Sequence changes in a two-helix face against the flagellar rod protein FlgB

The site on FlgB, a flagellar basal body rod protein from an unclassified planctomycete, poses a mixed chemical problem. Its surface is built almost entirely from helices. Leucine, valine, methionine and tyrosine side chains offer greasy and aromatic area, but glutamates, arginines and polar residues are scattered among them. A binder must cover the former without stranding the latter. The binder studied here is an 85-residue minibinder.

Target sequence: MAESARIAEYLEAGLRASSLRQAVIANNIANMATPGFRRSTLPFEKAFAEAVARGKPVDHQAVLRHIVQPRTGDLNPFGNDVHIDTEVGELVKNSMLYTTYARLLNRMYRQMELAMAPPGA

Starting binder sequence: DIKELIKELFRFMIKQIRKLKDTLEKAKAEFQSVVENPKSTTSDYINAAKGLQLVRKIYLSNKDDLKEEFKSDGNDELWEIFKEL

Computed backbone of the complex, before any changes:
């Protein structure tokens, strides 16, 4: 019971963090022709893994503090560091992650529902 | 209520699909900007077109995944919203 609640909390936090990261990637894509724009990233996985390993709650609201502008890529002809192939690659990886979180949560909720049902129901 | 938790997760995933559709529309608009910019190279045009195609594929894949994972069980209102994505 208590362990299942902690797992669900982690999955929900991961789902929300990956949804936020999708918005970060979308904003990069929306500005691929904007002079002076600098792409942002949201690396939350390490911080979430450390919180789980220490038995501590994952702080979803603190995720915003992990948004960074790496400034490591070359400038494109518009004078910004957005490269569409990079952004799509990040979008693919992020989409696989939040889909996985959603599938695990749905399975957990359905298993809990079945455990509450009368026999033969 | 477990059924309500499943409905809330489905609502969240619908919102995620809408955000991805919005990303696709933004990619379309930025592709047009690349085409219209006199500084754009042929490589820039090709990269933007490939990116748009891949964003579309991700959007469609996510819609399919949502449909398969969250098959309707008393969620008719939410499935009407899904059909309009």
């Amino acid at each position: 019971m208590a362990e299942s609640a902690r797992i669900a909390e982690y999955l929900e936090a991961g789902l929300r963090a990956s949804s936020l990261r999708q918005a970060v990637i979308a904003n990069n894509i929306a500005n691929m022709a904007t002079p002076g724009f600098r792409r942002s990233t949201l690396p939350f996985e390490k911080a979430f893994a450390e919180a789980v390993a220490r038995g501590k709650p994952v702080d979803h609201q603190a995720v915003l503090r992990h948004i960074v502008q790496p400034r490591t890529g070359d400038l494109n002809p518009f004078g910004n560091d957005v490269h569409i192939d990079t952004e799509v690659g990040e979008l693919v990886k992020n989409s696989m992650l939040y889909t996985t979180y959603a599938r695990l949560l749905n399975r957990m909720y359905r298993q809990m529902e079945l455990a509450m049902a009368p026999p033969g129901a | 209520d477990i059924k309500e938790l499943i409905k809330e997760l489905f609502r969240f995933m619908i919102k995620q699909i809408r955000k991805l559709k919005d990303t696709l529309e933004k990619a379309k608009a930025e592709f047009q900007s690349v085409v219209e910019n006199p500084k754009s190279t042929t490589s820039d045009y090709i990269n933007a077109a490939k990116g748009l195609q891949l964003v579309r594929k991700i959007y469609l894949s996510n819609k399919d995944d949502l449909k398969e994972e969250f098959k309707s069980d008393g969620n008719d209102e939410l499935w009407e919203i899904f059909k309009e994505l």

In the starting model, two binder helices faced the target. On the first, Ile2, Leu5, Ile6 and Leu9 lay along target Tyr109 and its neighbors, Phe12 sat against Leu15, Arg16 and Ser19, and Gln16 and Thr23 made polar contacts. On the second, Leu54, Val55 and Ile58 covered Val88, Leu91 and Val92, while Asp65 paired with Arg103 and Glu69 with Asn106. The structures and the binding outcomes below all come from computation; none was measured. Each variant was compared with the incumbent, the best design at that point.

1. The first variant combined two changes: leucine 9 to alanine on the first helix and glutamate 69 to arginine on the second. Predicted binding was far weaker, and the incumbent stayed. Leu9 had contacted target Leu105, Asn106 and Tyr109, and Glu69 had hydrogen-bonded to Asn106. The variant gave no trustworthy bound model, so its new contacts cannot be described. Losing greasy bulk at position 9 may have contributed, but the pair does not show which change did the harm.

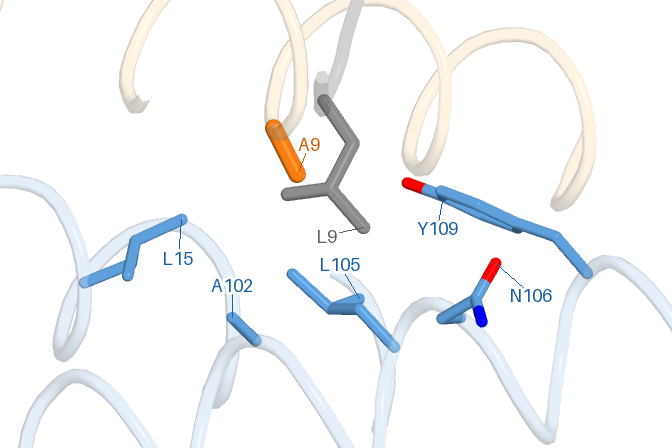
Leucine 9 to alanine, with the old side chain gray, the new one orange and target residues Leu15, Ala102, Leu105, Asn106 and Tyr109 blue; the variant is laid onto the earlier design's pose. These views use one predicted model apiece and draw its polar contacts as dashes; the discussion ignores those that don't recur across predictions.

2. The next variant carried threonine 23 to isoleucine, in the later part of the first helix. Predicted binding was stronger, and this variant became the incumbent. Thr23 had hydrogen-bonded to target Gln22 and touched Ala26. Ile23 gave up the hydrogen bond but contacted Gln22, Ala26 and Leu91. The likely reason is that a larger, nonpolar side chain suits the greasy surface of Ala26 and Leu91. The gain came despite lost contacts from Phe12 to Arg16 and from Gln16 to Ser19.

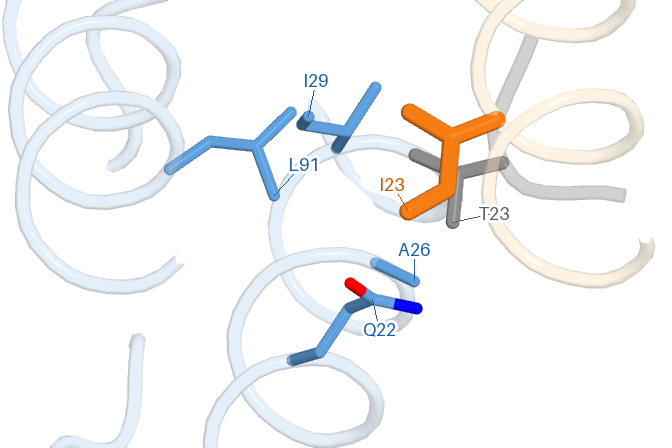
Threonine 23 to isoleucine, shown with target residues Gln22, Ala26, Ile29 and Leu91.

3. Lysine 3 to arginine, near the start of the first helix, was tested next. Predicted binding was weaker, so the isoleucine 23 design remained the incumbent. Lys3 had rested against target Glu113. Arg3 formed a salt bridge with that glutamate but also came close to target Arg110, a residue of like charge. That repulsion may have offset the attraction. The backbone of Glu69 also gained a hydrogen bond to Asn106, without rescuing the result.

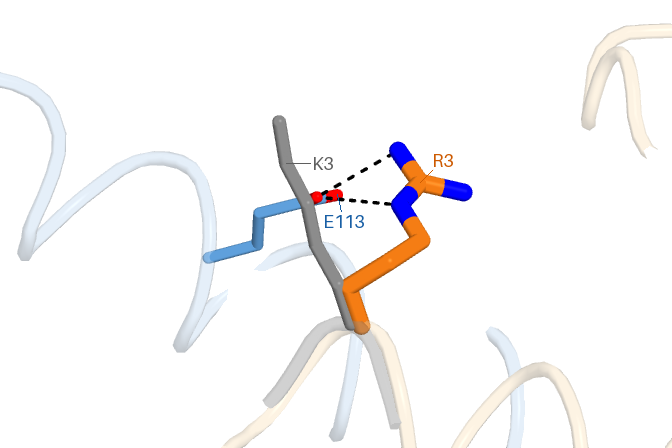
Lysine 3 to arginine, shown with target residue Glu113.

4. This variant paired leucine 5 to lysine on the first helix with asparagine 62 to glutamine on the second. Predicted binding was stronger, and both changes were carried forward. Leu5 had touched only target Tyr109; Lys5 kept that contact and added a salt bridge with Glu12. At position 62, the hydrogen bond to Ser95 persisted, while the one to Tyr98 gave way to simple contact. Pairing a positive charge with Glu12 plausibly helped, but the two changes were not separated here.

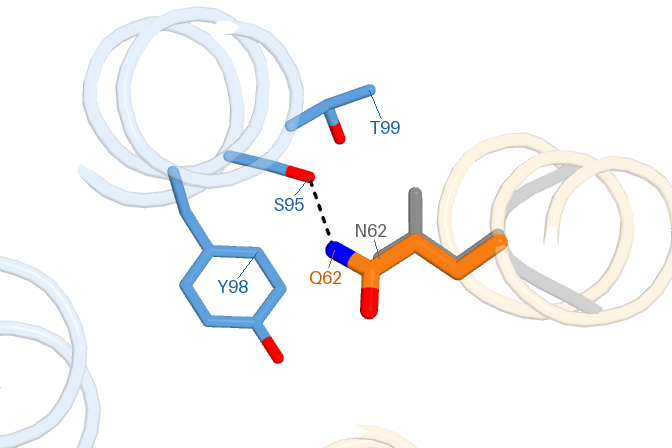
Asparagine 62 to glutamine, shown with target residues Ser95, Tyr98 and Thr99.

5. Position 5 was then changed alone, from lysine 5 to phenylalanine. Predicted binding was far weaker, and the incumbent kept its lysine. Phe5 still lay against target Tyr109 but could not form the salt bridge with Glu12. An uncharged ring leaves that glutamate without a partner, which probably accounts for part of the loss. Gln16 also lost contact with Gln22, and Gln62 its hydrogen bond to Ser95.

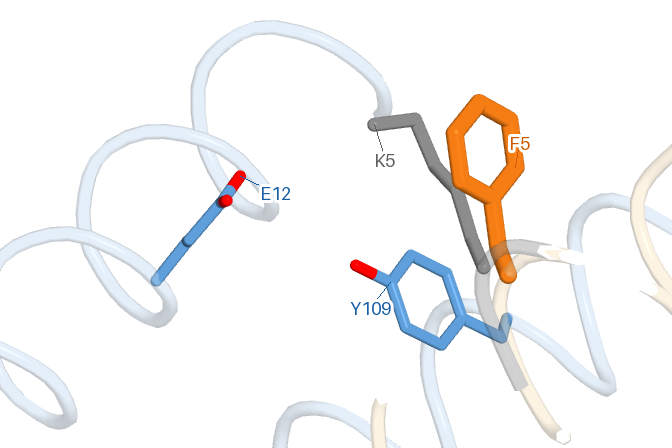
Lysine 5 to phenylalanine, shown with target residues Glu12 and Tyr109.

6. Near the end of the second helix, aspartate 73 to tryptophan was the next change. Predicted binding was far weaker, and the variant was set aside. Asp73 had formed a salt bridge with target Arg110. Trp73 still covered that arginine but offered no negative charge to pair with it, a likely contributor to the drop. The only other recorded loss was contact between Gln16 and Gln22.

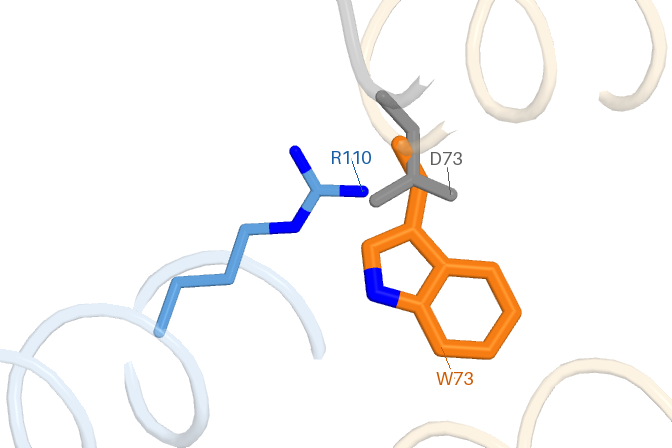
Aspartate 73 to tryptophan, shown with target residue Arg110.

7. One change defined this variant: glutamate 69 to phenylalanine, on the second helix. Predicted binding was stronger, and phenylalanine 69 joined the incumbent. The glutamate's hydrogen bond to target Asn106 disappeared. In its place the ring contacted Ala102, Arg103 and Asn106, and the backbone of residue 69 hydrogen-bonded to Arg110. The broad nonpolar ring probably gained more by covering this surface than the lost polar contact had supplied. Leu54 and Ile58 also picked up contacts, with Val92 and Ser95, and Ser72 a hydrogen bond to Arg110.

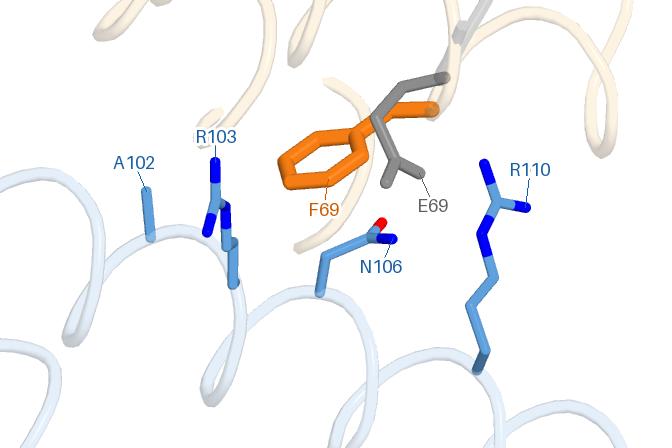
Glutamate 69 to phenylalanine, shown with target residues Ala102, Arg103, Asn106 and Arg110.

8. At the beginning of the first helix, isoleucine 2 was changed to tyrosine. Predicted binding was weaker, and the incumbent retained isoleucine. Both side chains touched the same four target residues: Tyr109, Met112, Glu113 and Met116. The contacts therefore do not explain the loss. One possibility is that the larger, partly polar tyrosine suits the greasy portion of this patch less well.

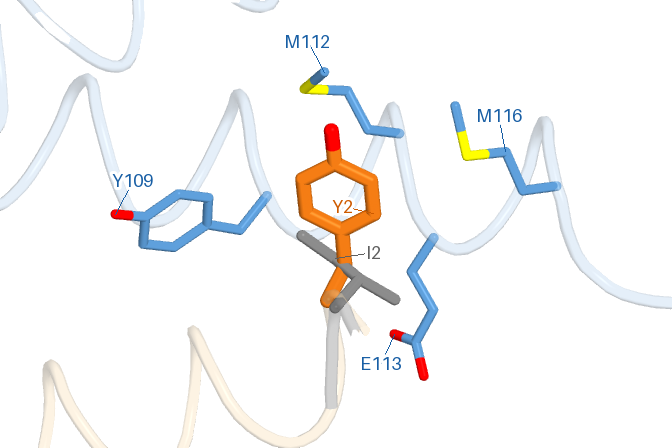
Isoleucine 2 to tyrosine, shown with target residues Tyr109, Met112, Glu113 and Met116.

9. The change isoleucine 6 to arginine came next, also on the first helix. Predicted binding was about the same, so the incumbent was not replaced. Ile6 had covered target Tyr109, Arg110 and Glu113; Arg6 kept the contact with Tyr109 and hydrogen-bonded to Asn106. Meanwhile Phe69, Ser72 and Asp73 all lost their polar links to Arg110. The new hydrogen bond may have compensated for some of those losses.

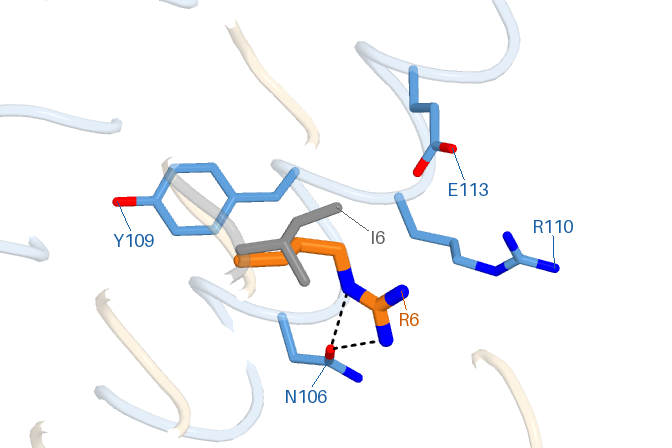
Isoleucine 6 to arginine, shown with target residues Asn106, Tyr109, Arg110 and Glu113.

10. Isoleucine 6 to arginine was tried again, now together with phenylalanine 12 to alanine on the same helix. Predicted binding again showed no real difference, and the incumbent stood. Arg6 repeated its hydrogen bond to target Asn106 but lay near the like-charged Arg110. Phe12 had covered Leu15, Arg16, Ser19 and Tyr98; Ala12 made only marginal contact with Leu15 and Tyr98. Leu9 gained contact with Ala102, and the backbone of Gln16 a hydrogen bond to Gln22, which might have cushioned the loss of the ring.

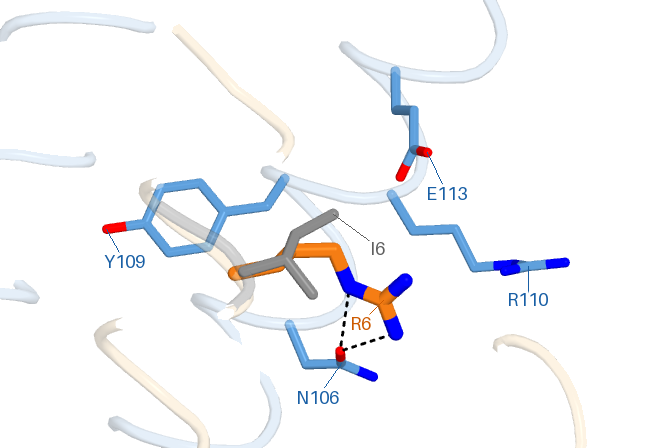
Isoleucine 6 to arginine in the variant that also carried phenylalanine 12 to alanine, shown with target residues Asn106, Tyr109, Arg110 and Glu113.

11. Two adjacent residues of the first helix were changed together: phenylalanine 12 to glutamate and methionine 13 to phenylalanine. Predicted binding was far weaker, and neither change was kept. In the incumbent, Phe12 covered target Leu15, Arg16, Ser19 and Tyr98, while Met13 touched Ala102. No reliable bound arrangement emerged for the variant, so replacement contacts are unknown. A charged group facing Leu15 and Tyr98 is one plausible problem, though the larger residue at position 13 could equally be involved.

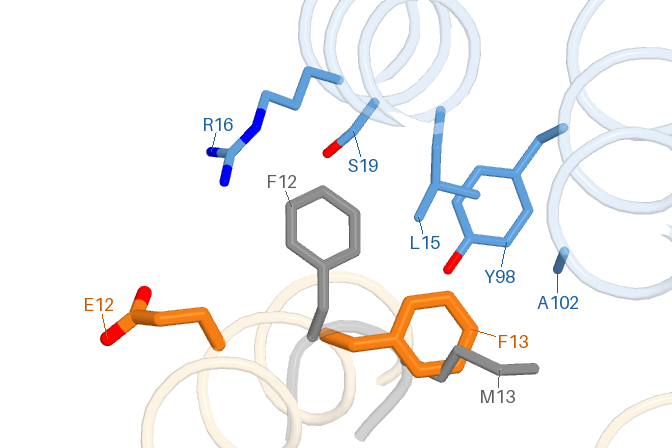
Methionine 13 to phenylalanine and phenylalanine 12 to glutamate, shown with target residues Leu15, Arg16, Ser19, Tyr98 and Ala102; the variant is laid onto the earlier design's pose.

12. On the second helix, aspartate 65 was changed to methionine. Predicted binding was essentially unchanged, and the aspartate stayed. Asp65 had paired with target Arg103 through a salt bridge. Met65 surrendered that charge pairing but contacted Thr99, Ala102 and Arg103. Nonpolar coverage seems to have substituted adequately for the ionic contact.

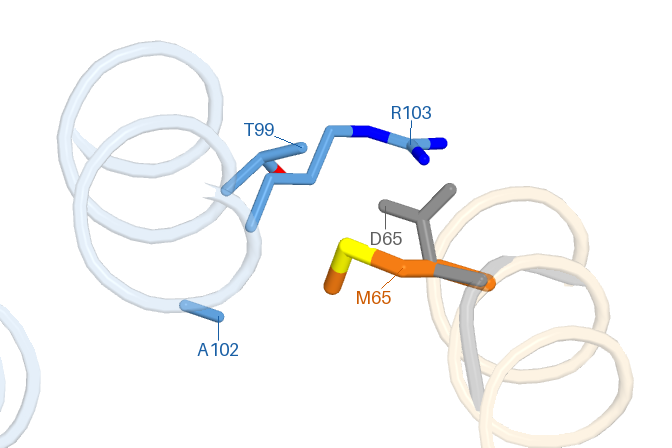
Aspartate 65 to methionine, shown with target residues Thr99, Ala102 and Arg103.

13. Leucine 9 to glutamate revisited the middle of the first helix as a single change. Predicted binding was far weaker, leaving the incumbent in place. Leu9 had covered target Leu105, Asn106 and Tyr109. Glu9 still reached Leu105 and Tyr109 and formed a salt bridge with Arg16, but it sat close to the like-charged Glu12. Putting a charge against a largely nonpolar patch, near another negative group, probably cost more than the new salt bridge returned. Ile6, Phe12 and Phe69 each lost a contact as well.

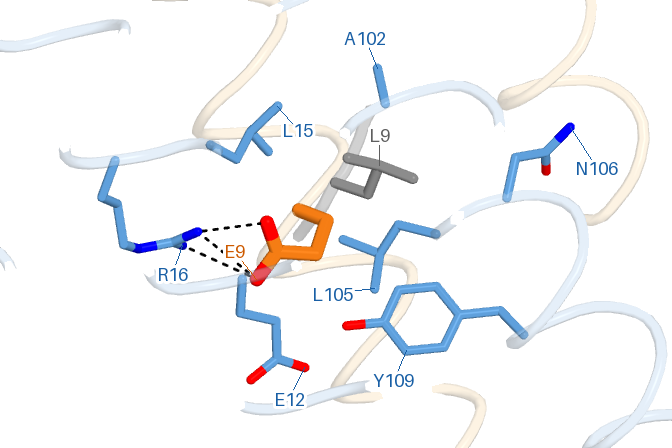
Leucine 9 to glutamate, shown with target residues Glu12, Leu15, Arg16, Ala102, Leu105, Asn106 and Tyr109.

14. The next variant joined lysine 5 to leucine on the first helix with aspartate 65 to serine on the second. Predicted binding was far weaker, and both original residues were retained. Leu5 kept contact with target Tyr109 but lost the salt bridge with Glu12; Ser65 lost the one with Arg103 and found no stable replacement. Removing two charge pairings at once is a reasonable explanation, but their separate costs remain unresolved.

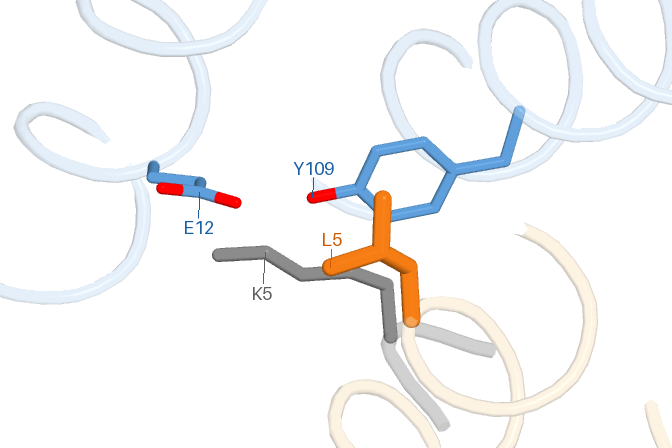
Lysine 5 to leucine, shown with target residues Glu12 and Tyr109.

15. Glutamate 30 to lysine, late in the first helix, was combined with leucine 54 to isoleucine at the start of the second. Predicted binding was weaker, so the incumbent was unchanged. Residue 30 touched target Met32 before and after, and residue 54 touched Val88 and Val92 in both models. These unchanged contacts offer no explanation, nor do they show which change was responsible.

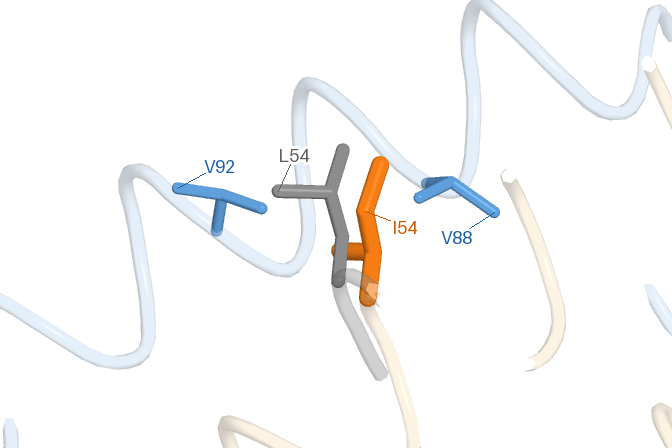
Leucine 54 to isoleucine, shown with target residues Val88 and Val92.

16. Leucine 20 to methionine altered the first helix between Gln16 and Ile23. Predicted binding was weaker, and leucine was kept. Leu20 had made only slight contact with target Gln22 and Leu91, whereas Met20 rested more firmly on Gln22. Around it, however, Gln16 lost its hydrogen bond to Gln22, and Ile23 lost contact with both Gln22 and Leu91. The loss of those neighboring contacts may outweigh the local gain.

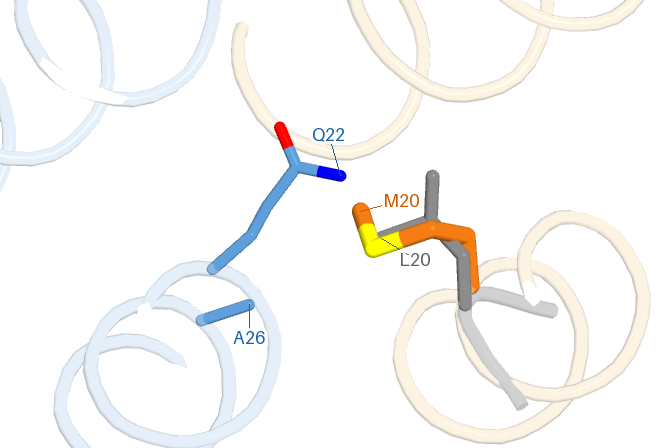
Leucine 20 to methionine, shown with target residues Gln22 and Ala26; the old binder is laid onto the new pose.

17. Phenylalanine 69 to valine tested a smaller nonpolar residue on the second helix. Predicted binding was far weaker, and the phenylalanine remained. Phe69 had covered target Ala102, Arg103 and Asn106, with a backbone hydrogen bond to Arg110. Val69 reached only Arg103 and Asn106, and the backbone bond vanished. Its smaller size probably left part of the surface uncovered. New contacts from Asp65 and Leu66 to Thr99 and Tyr98 did not make up the difference.

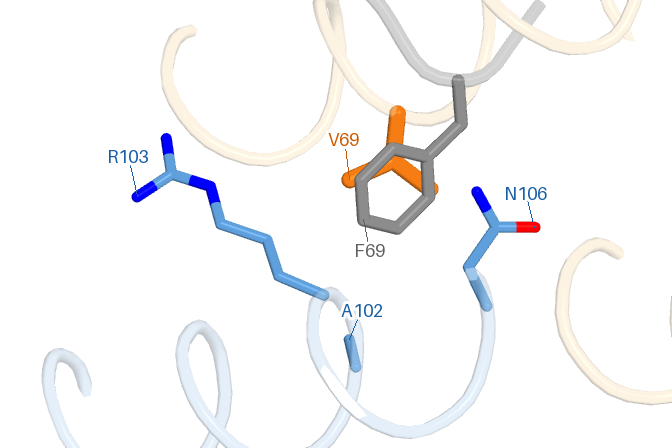
Phenylalanine 69 to valine, shown with target residues Ala102, Arg103 and Asn106.

18. Leucine 54 to glutamate placed a charge at the start of the second helix. Predicted binding was about the same, so the incumbent was retained. Both side chains contacted target Val88 and Val92. The carbon portion of glutamate may have maintained enough nonpolar contact to offset its charge.

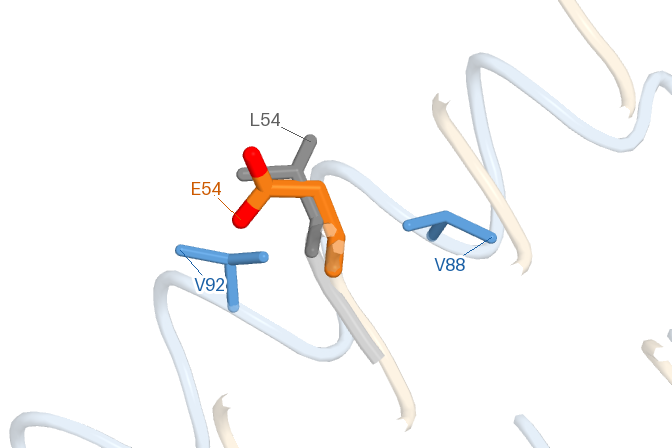
Leucine 54 to glutamate, shown with target residues Val88 and Val92.

The best design overall was therefore the incumbent established by glutamate 69 to phenylalanine. It also carries isoleucine 23, lysine 5 and glutamine 62, and its predicted binding is far stronger than that of the starting design.

Final binder sequence: DIKEKIKELFRFMIKQIRKLKDILEKAKAEFQSVVENPKSTTSDYINAAKGLQLVRKIYLSQKDDLKEFFKSDGNDELWEIFKEL

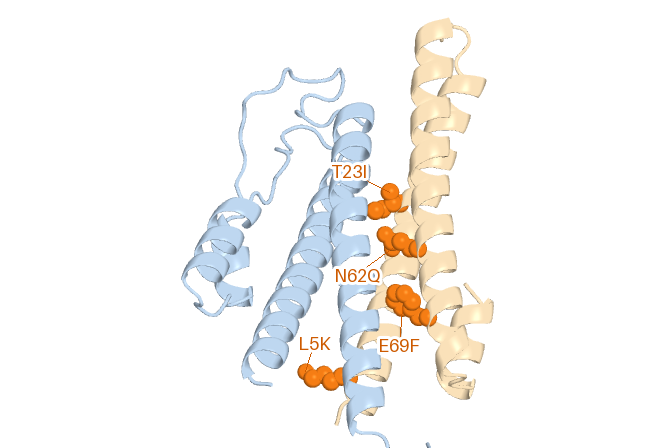
The whole final complex, with the target pale blue, the binder pale orange and the side chains that differ from the start shown as orange spheres.

For this target, the predictions favor a mostly nonpolar binder face with charges placed opposite specific partners. Position 9 wants leucine against Leu105 and Tyr109; glutamate there was highly unfavorable, and alanine failed in a pair. Position 69 favors the broad ring of phenylalanine over valine or glutamate. Isoleucine suits position 23 better than threonine, and position 2 better than tyrosine. Leucine is preferred to methionine at position 20.

Charge matters most where it has a clear partner. Lysine 5 faces Glu12, and its replacement by phenylalanine was costly; the result with leucine agrees but also involved position 65. Aspartate 73 opposite Arg110 is favored over tryptophan, and lysine 3 over arginine near Glu113.

Other positions are more forgiving. Isoleucine and arginine scored alike at position 6, aspartate and methionine at 65, and leucine and glutamate at 54. Alanine 12 was tolerated alongside arginine 6, but that does not establish its effect alone. The separate contributions of glutamine 62, lysine 30 and phenylalanine 13 also remain open. The main things to avoid are a charge at position 9, a side chain too small to cover the surface at 69, and the loss of the positive charge facing Glu12.